# Shaping a nanobody against a YdeI/OmpD-associated family protein

The target was a YdeI/OmpD-associated family protein from Eubacteriales, or possibly one domain of it: MYDLEDDGLPLGLTMQLAQDEDAMRYFATLPKSEQEHLIEYIKSSKTGDEAKRRIDEVIELCQRGEKFY

The starting binder was a 126-residue nanobody: EVQLLESGGGEVQPGGSLRLSCAASGFTSGIVLESWYRQAPGKQREWVSTIYRSGSTEYAESVKGRFTISRDNAKNTLYLQMSSLRAEDTAVYYCAALVLEPDSDDSSSRRLFVYWGQGTLVTVKP

Backbone model:
Amino acid sequence: MYDLEDDGLPLGLTMQLAQDEDAMRYFATLPKSEQEHLIEYIKSSKTGDEAKRRIDEVIELCQRGEKFY
Amino acid sequence: EVQLLESGGGEVQPGGSLRLSCAASGFTSGIVLESWYRQAPGKQREWVSTIYRSGSTEYAESVKGRFTISRDNAKNTLYLQMSSLRAEDTAVYYCAALVLEPDSDDSSSRRLFVYWGQGTLVTVKP
């Protein structure tokens, strides 16, 4: 938990992006406001299980290239 | 911006060793992690290994025990030491960096960028 707030980046997100080229490329194309919204979506989780589920959701959307509101 | 240049690829016999290098230049202070990927002919690019700013490392199961990722901070150079090479390791190897760059106009704004090298070919003879 504490390491997730270094630089403001969820560690689980950066780990999953590092392992998935398609997701990493798509995420990096997003405007900063959209990157910030996805990061905040993950960071607002109440539990570790919820955070993991939200990370999986974000990665799946990035793999498909779907827009995020 | 970050620029990445791979080198060290070549032909090698099964069981042989190679060390790949990836020299980074430009804005390297914002690098969050660096990774190696590889792409065999006709296949999708696959993740090989990652090193984080903290120095922690991760490896794909197919290369554990045979490959070692490392970084020389003084040279801004990423390495992949490959040992016990097999025919299935034949691929173009790419380095990548995930970089967090601050926005010049808003102190609270940051954005993630991904930078890729051009690749270096490793061929392990059958």
């Amino acid at each position: 938990m504490y390491d997730l707030e270094d630089d403001g980046l969820p560690l689980g997100l950066t780990m999953q992006l590092a392992q998935d080229e398609d997701a990493m490329r798509y995420f990096a194309t997003l405007p900063k406001s959209e990157q910030e919204h996805l990061i905040e979506y993950i960071k607002s989780s109440k539990t570790g299980d919820e955070a993991k589920r939200r990370i999986d959701e974000v990665i799946e959307l990035c793999q498909r290239g779907e827009k995020f509101y | 911006e970050v620029q990445l240049l791979e080198s060290g690829g070549g032909e090698v016999q099964p069981g042989g060793s190679l060390r790949l290098s990836c020299a980074a230049s430009g804005f390297t202070s914002g690098i969050v992690l660096e990774s190696w990927y590889r792409q065999a002919p006709g296949k999708q690019r696959e993740w090989v290994s990652t090193i984080y700013r903290s120095g922690s490392t991760e490896y794909a199961e197919s290369v554990k025990g045979r490959f070692t990722i490392s970084r020389d901070n003084a040279k801004n150079t990423l390495y992949l030491q490959m040992s016990s090479l097999r025919a299935e390791d034949t691929a173009v190897y790419y380095c990548a960096a995930l970089v967090l760059e601050p926005d010049s106009d808003d102190s609270s704004s940051r954005r993630l960028f991904v930078y890729w090298g051009q690749g270096t070919l490793v061929t392990v003879k059958p």

The target's site was mostly helical, with nonpolar residues such as Met15, Ala18, Met24 and Ala28 among polar ones such as Thr14, Gln19, Glu21 and Lys32. Its loops contributed Glu5, Asp7, Leu9 and Leu30.

All structures and outcomes here were computed predictions, not measurements. Each variant was compared with the parent, meaning the best design so far. Residues are numbered sequentially along each chain, not by an antibody scheme.

## 1. L98T/F113M

In the binder's CDR3, Leu98 rested against target Thr14 and Met24, while Phe113 grazed target Ala28. As a result of L98T/F113M, predicted affinity decreased, and the parent stayed. The complex could not be modelled reliably. The smaller, polar threonine may have weakened packing, but neither replacement was tested alone.

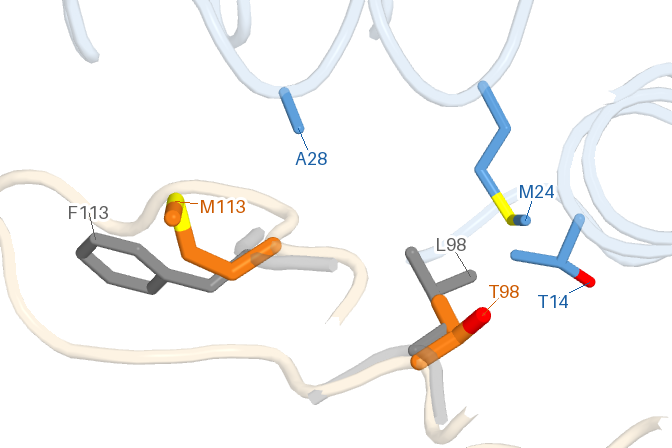
L98T/F113M overlaid on the parent's pose near target Thr14, Met24 and Ala28, with old side chains gray, new ones orange and target residues blue. Dashes in these pictures mark polar contacts in a single prediction; a bond that most other predictions lack is treated as absent in the text.

## 2. E58Y

Glu58 in CDR2 formed a hydrogen bond with target Gln19. Given E58Y, the binder was expected to bind about as well as before, so the parent remained. Tyr58 lay against target Met15 instead, perhaps an even trade of polar for nonpolar contact.

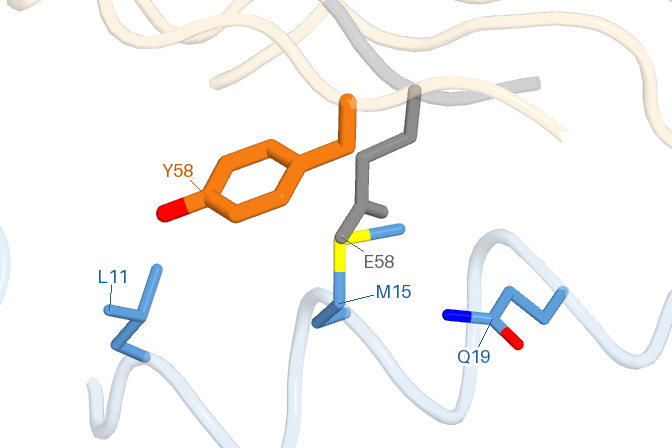
E58Y with target Leu11, Met15 and Gln19.

## 3. L33F

Leu33 in CDR1 touched target Thr14 and Ala18. Following L33F, the complex showed improved predicted binding, and this variant became the parent. Phe33 kept both contacts and reached target Met24, while binder Arg110 gained a hydrogen bond to the backbone of target Asp7. The ring may have fitted this largely nonpolar patch better than leucine.

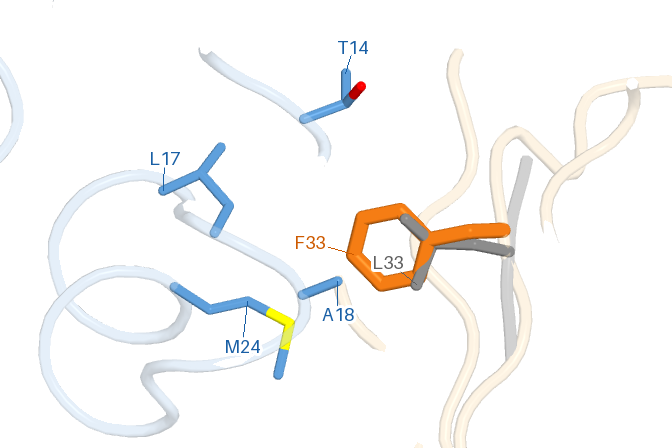
L33F with target Thr14, Leu17, Ala18 and Met24.

## 4. F113A

Phe113 in CDR3 now had no consistent contact with the target. With F113A, the binder was predicted to bind more avidly, and the replacement was kept. Ala113 only brushed target Ala28, and framework Tyr37 and Arg45 lost some contacts with target Glu21, so the contacts did not explain the gain. Removing an unused ring possibly helped the loop settle.

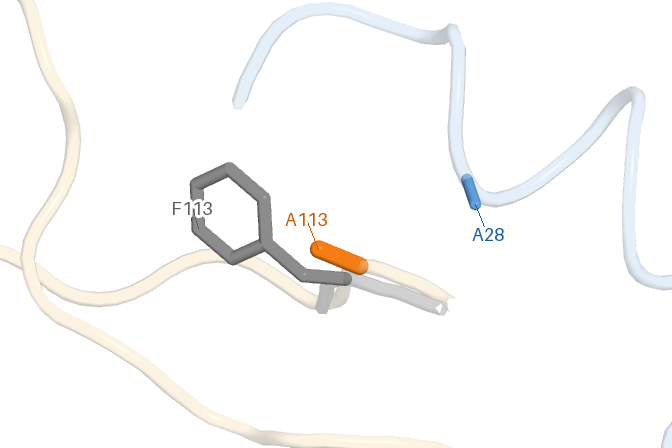
F113A with target Ala28.

## 5. V114I

Val114 in CDR3 sat against target Met24 and Ala28. As a result of V114I, computed affinity fell, and valine stayed. Ile114 touched the same two residues, suggesting that its extra carbon crowded a space valine already filled.

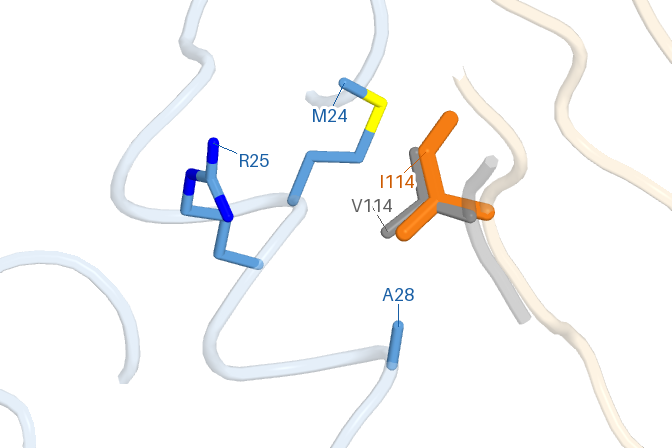
V114I with target Met24, Arg25 and Ala28.

## 6. F33V

Binder Phe33 spanned target Thr14, Ala18 and Met24. Given F33V, the binder was expected to bind much as before, and phenylalanine was retained. Val33 touched only Ala18, but binder Ser35 and Tyr37 gained hydrogen bonds to the target backbone. These may have offset the lost packing, so size alone did not seem to govern this position.

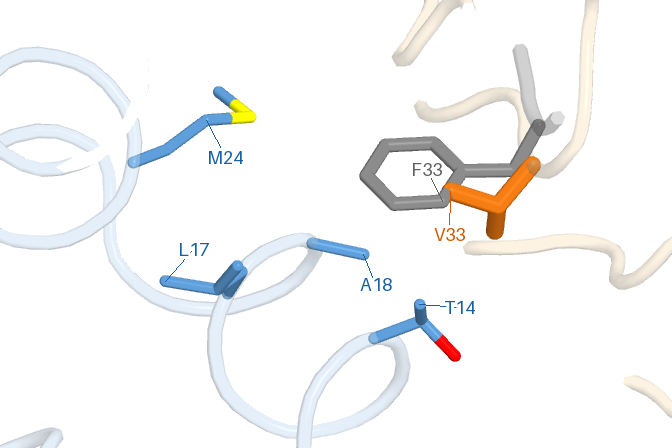
F33V with target Thr14, Leu17, Ala18 and Met24.

## 7. L98E/L112V

Binder Leu98 lightly touched target Met24. Leu112, also in CDR3, nestled against target Leu9 and Phe27, its backbone hydrogen-bonding to target Gln35. Following L98E/L112V, modelled binding was greatly impaired, and the pair was dropped. No dependable binding arrangement emerged. A charge beside a nonpolar surface, a shorter side chain at 112, or both could have been responsible.

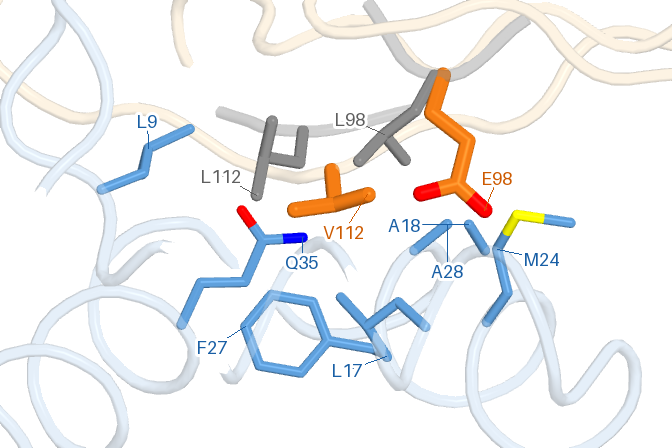
L98E/L112V overlaid on the parent's pose, with target residues including Leu9, Met24, Phe27 and Gln35.

## 8. D103R

Asp103 in CDR3 lay against target Lys32, its salt-bridge partner in the starting design. With D103R, the binder was predicted to bind far less avidly, and aspartate stayed. Arg103 made no lasting target contact, plausibly because the lysine repelled its positive charge.

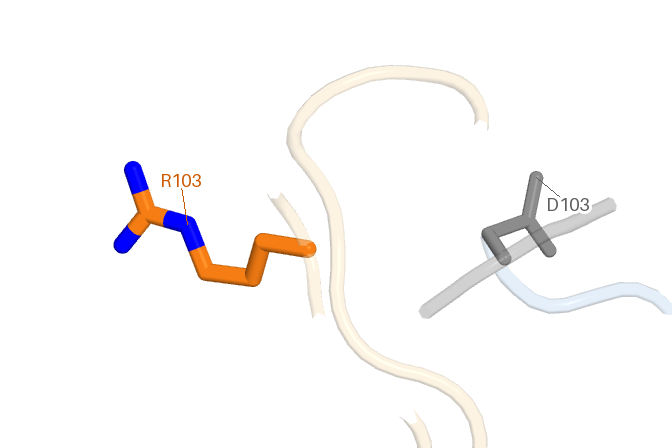
D103R with the parent overlaid on the new pose and no target residue near enough to draw.

## 9. E58W/S109I

Binder Glu58 hydrogen-bonded to target Gln19, and Ser109 in CDR3 touched target Lys32. As a result of E58W/S109I, predicted affinity dropped sharply, and the parent stood. The binder's placement was too uncertain to assign contacts. Both replacements exchanged a polar group for hydrophobic bulk, and either might have fitted poorly.

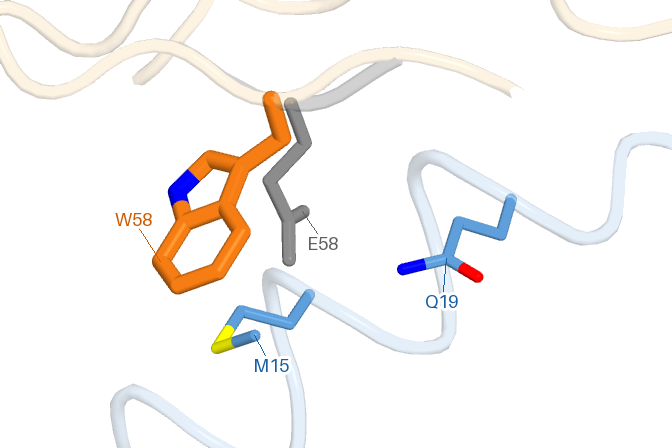
E58W with target Met15 and Gln19.

## 10. L98F/R111Y

Binder Leu98 grazed target Met24, while Arg111 in CDR3 hydrogen-bonded to the target backbone at Ala28 and Leu30 and lay along Lys32. Given L98F/R111Y, the binder was expected to bind far worse, and neither replacement was kept. There was no trustworthy model of the complex. Tyrosine probably could not reproduce arginine's hydrogen bonds, though crowding by Phe98 could also have contributed.

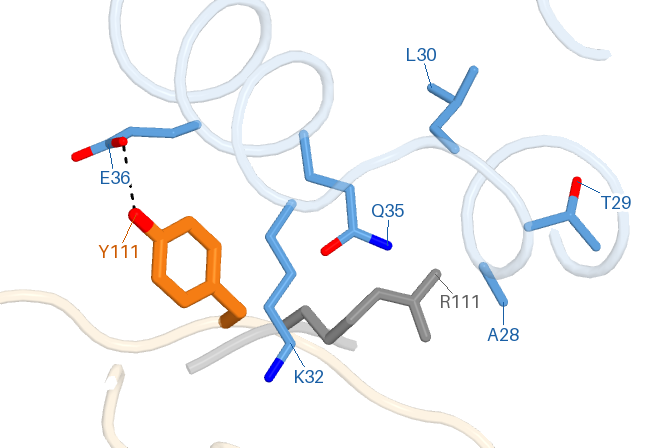
R111Y with target residues including Ala28, Leu30 and Lys32.

## 11. F33R

Binder Phe33 covered the target patch of Thr14, Ala18 and Met24. Following F33R, the complex showed severely impaired predicted binding, and phenylalanine remained. The variant could not be placed with confidence. This patch had accommodated three hydrophobic side chains, so the likely problem was burying a long, charged one.

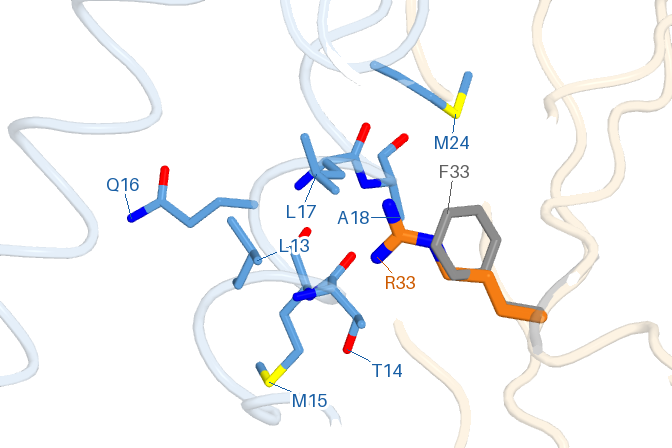
F33R overlaid on the parent's pose, with target residues including Thr14, Ala18 and Met24.

## 12. E58N/R110K

Binder Glu58 held its hydrogen bond to target Gln19, and Arg110 in CDR3 skimmed target Lys32 and Glu36. With E58N/R110K, the binder was predicted to bind about as before, leaving the parent in place. Asn58 brushed target Met15 and Gln19, and Lys110 kept arginine's faint contacts. The Gln19 hydrogen bond again appeared dispensable.

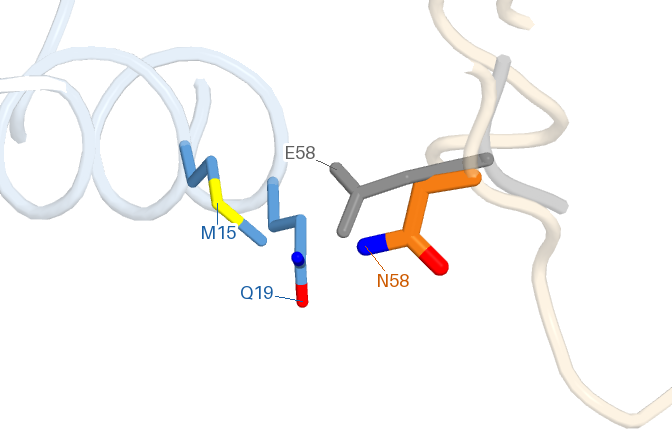
E58N with target Met15 and Gln19.

## 13. T50S

Thr50 in CDR2 rested on target Ala18. As a result of T50S, computed affinity held roughly steady, and threonine was retained. Ser50 scarcely reached Ala18, but binder Phe33 gained contact with target Leu17, and binder Ser35 and Tyr37 added hydrogen bonds to the target backbone. These perhaps compensated for the missing methyl group.

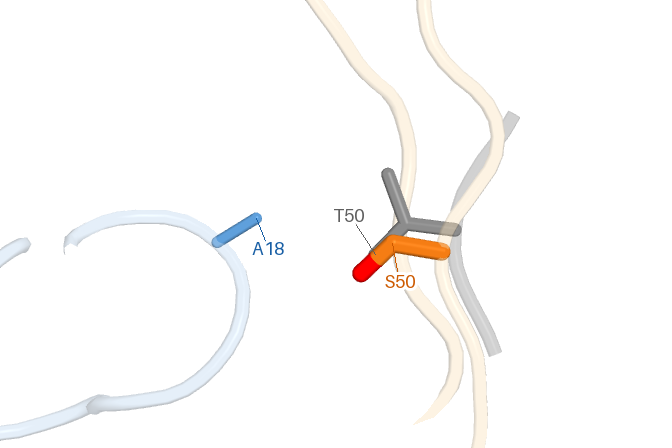
T50S with target Ala18.

## 14. F33L/R110S

Binder Phe33 contacted target Thr14, Ala18 and Met24, whereas binder Arg110 only just reached target Lys32 and Glu36. Given F33L/R110S, the binder was expected to bind worse, and the pair was discarded. Leu33 lost the Met24 contact, and Ser110 grazed Lys32 alone. Undoing the gain of variant 3 was a plausible cause, although R110S may have shared in the loss.

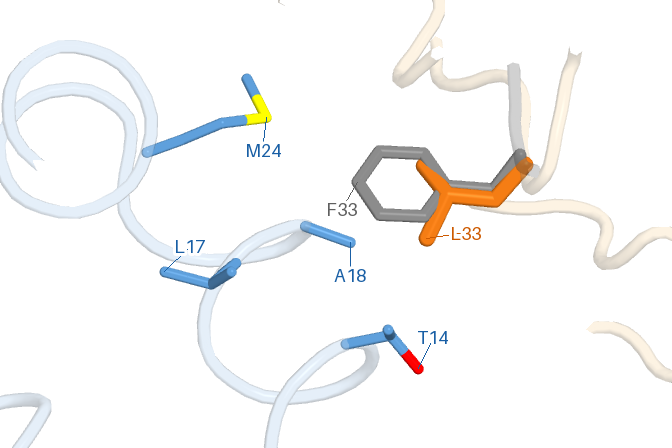
F33L with target Thr14, Leu17, Ala18 and Met24.

## 15. E58Y/L100F

Binder Glu58 hydrogen-bonded to target Gln19, and Leu100 in CDR3 touched target Asp7. Following E58Y/L100F, modelled binding improved, and this variant became the parent. Tyr58 met target Met15, Phe100 covered target Asp7 and Leu9, and binder Tyr52 gained contacts with target Glu5 and Leu11. E58Y alone had been neutral in an earlier parent, which hinted that the benefit came from the broader ring at 100 or from the combination.

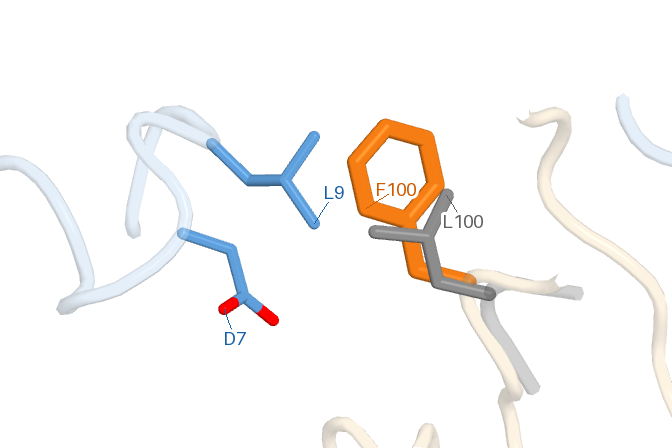
L100F with target Asp7 and Leu9.

## 16. V32R

Val32 in CDR1 leaned on target Leu9. With V32R, the binder was predicted to bind much less avidly, and valine stayed. The modelled complex was unreliable. Despite acidic target residues nearby, a long, charged side chain probably could not substitute for this compact hydrophobic contact.

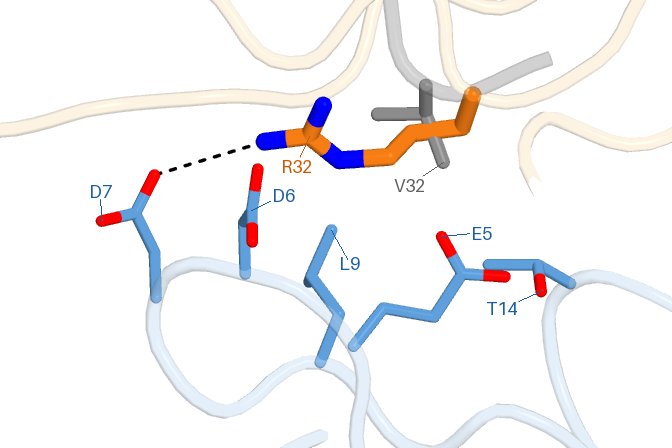
V32R with target Glu5, Asp6, Asp7, Leu9 and Thr14.

## 17. S109I

Binder Ser109 lay beside target Lys32. As a result of S109I, predicted affinity decreased, and serine was kept. Ile109 still touched Lys32, while framework Trp47 lost contact with target Ala18. A branched hydrophobic group may have suited this charged neighborhood poorly. The larger loss in variant 9 suggested that Trp58 had added its own cost, although the parents differed.

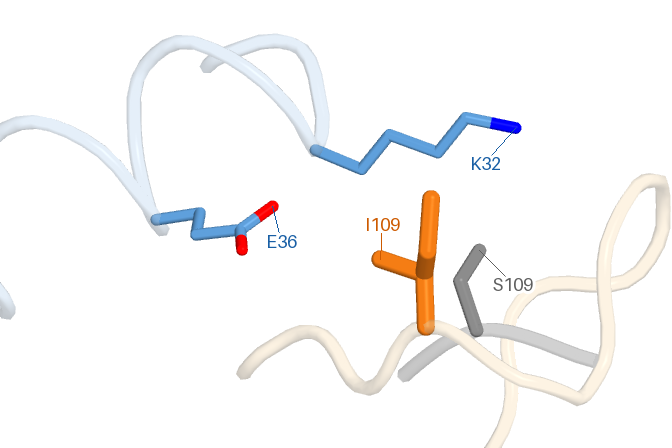
S109I with target Lys32 and Glu36.

## The resulting design

The best design was variant 15, carrying L33F/E58Y/L100F/F113A: EVQLLESGGGEVQPGGSLRLSCAASGFTSGIVFESWYRQAPGKQREWVSTIYRSGSTYYAESVKGRFTISRDNAKNTLYLQMSSLRAEDTAVYYCAALVFEPDSDDSSSRRLAVYWGQGTLVTVKP

Its interface was modelled with confidence, and its predicted binding was far better than that of the starting design.

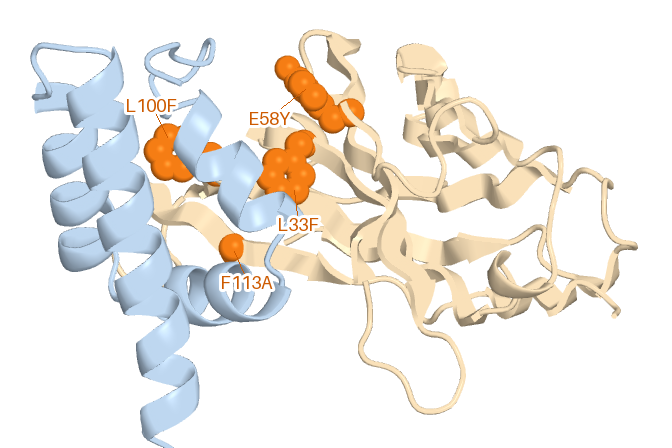
The final complex, with the target pale blue, the binder pale orange and the L33F/E58Y/L100F/F113A side chains as orange spheres.

## What this target wants from a binder

The predictions favored hydrophobic cover over two target regions. Binder Phe33, Leu98 and Val114 lay across target Thr14, Ala18, Met24 and Ala28, while binder Val32, Phe100 and Leu112 gathered around target Leu9. Fit seemed to matter more than bulk: valine matched phenylalanine at 33 and beat isoleucine at 114, and alanine beat phenylalanine at 113.

Around target Lys32, the predictions favored keeping the binder's acidic Asp103 and small, polar Ser109, and probably Arg111 with its hydrogen bonds to the target backbone. Other binder positions were more tolerant, accepting serine at 50, tyrosine or asparagine at 58, and lysine at 110.

The clearest things to avoid were arginine at hydrophobic positions 32 and 33 and a charge reversal at 103. Every variant that replaced Leu98 was also predicted to bind worse, though each carried a second replacement that could have been the cause.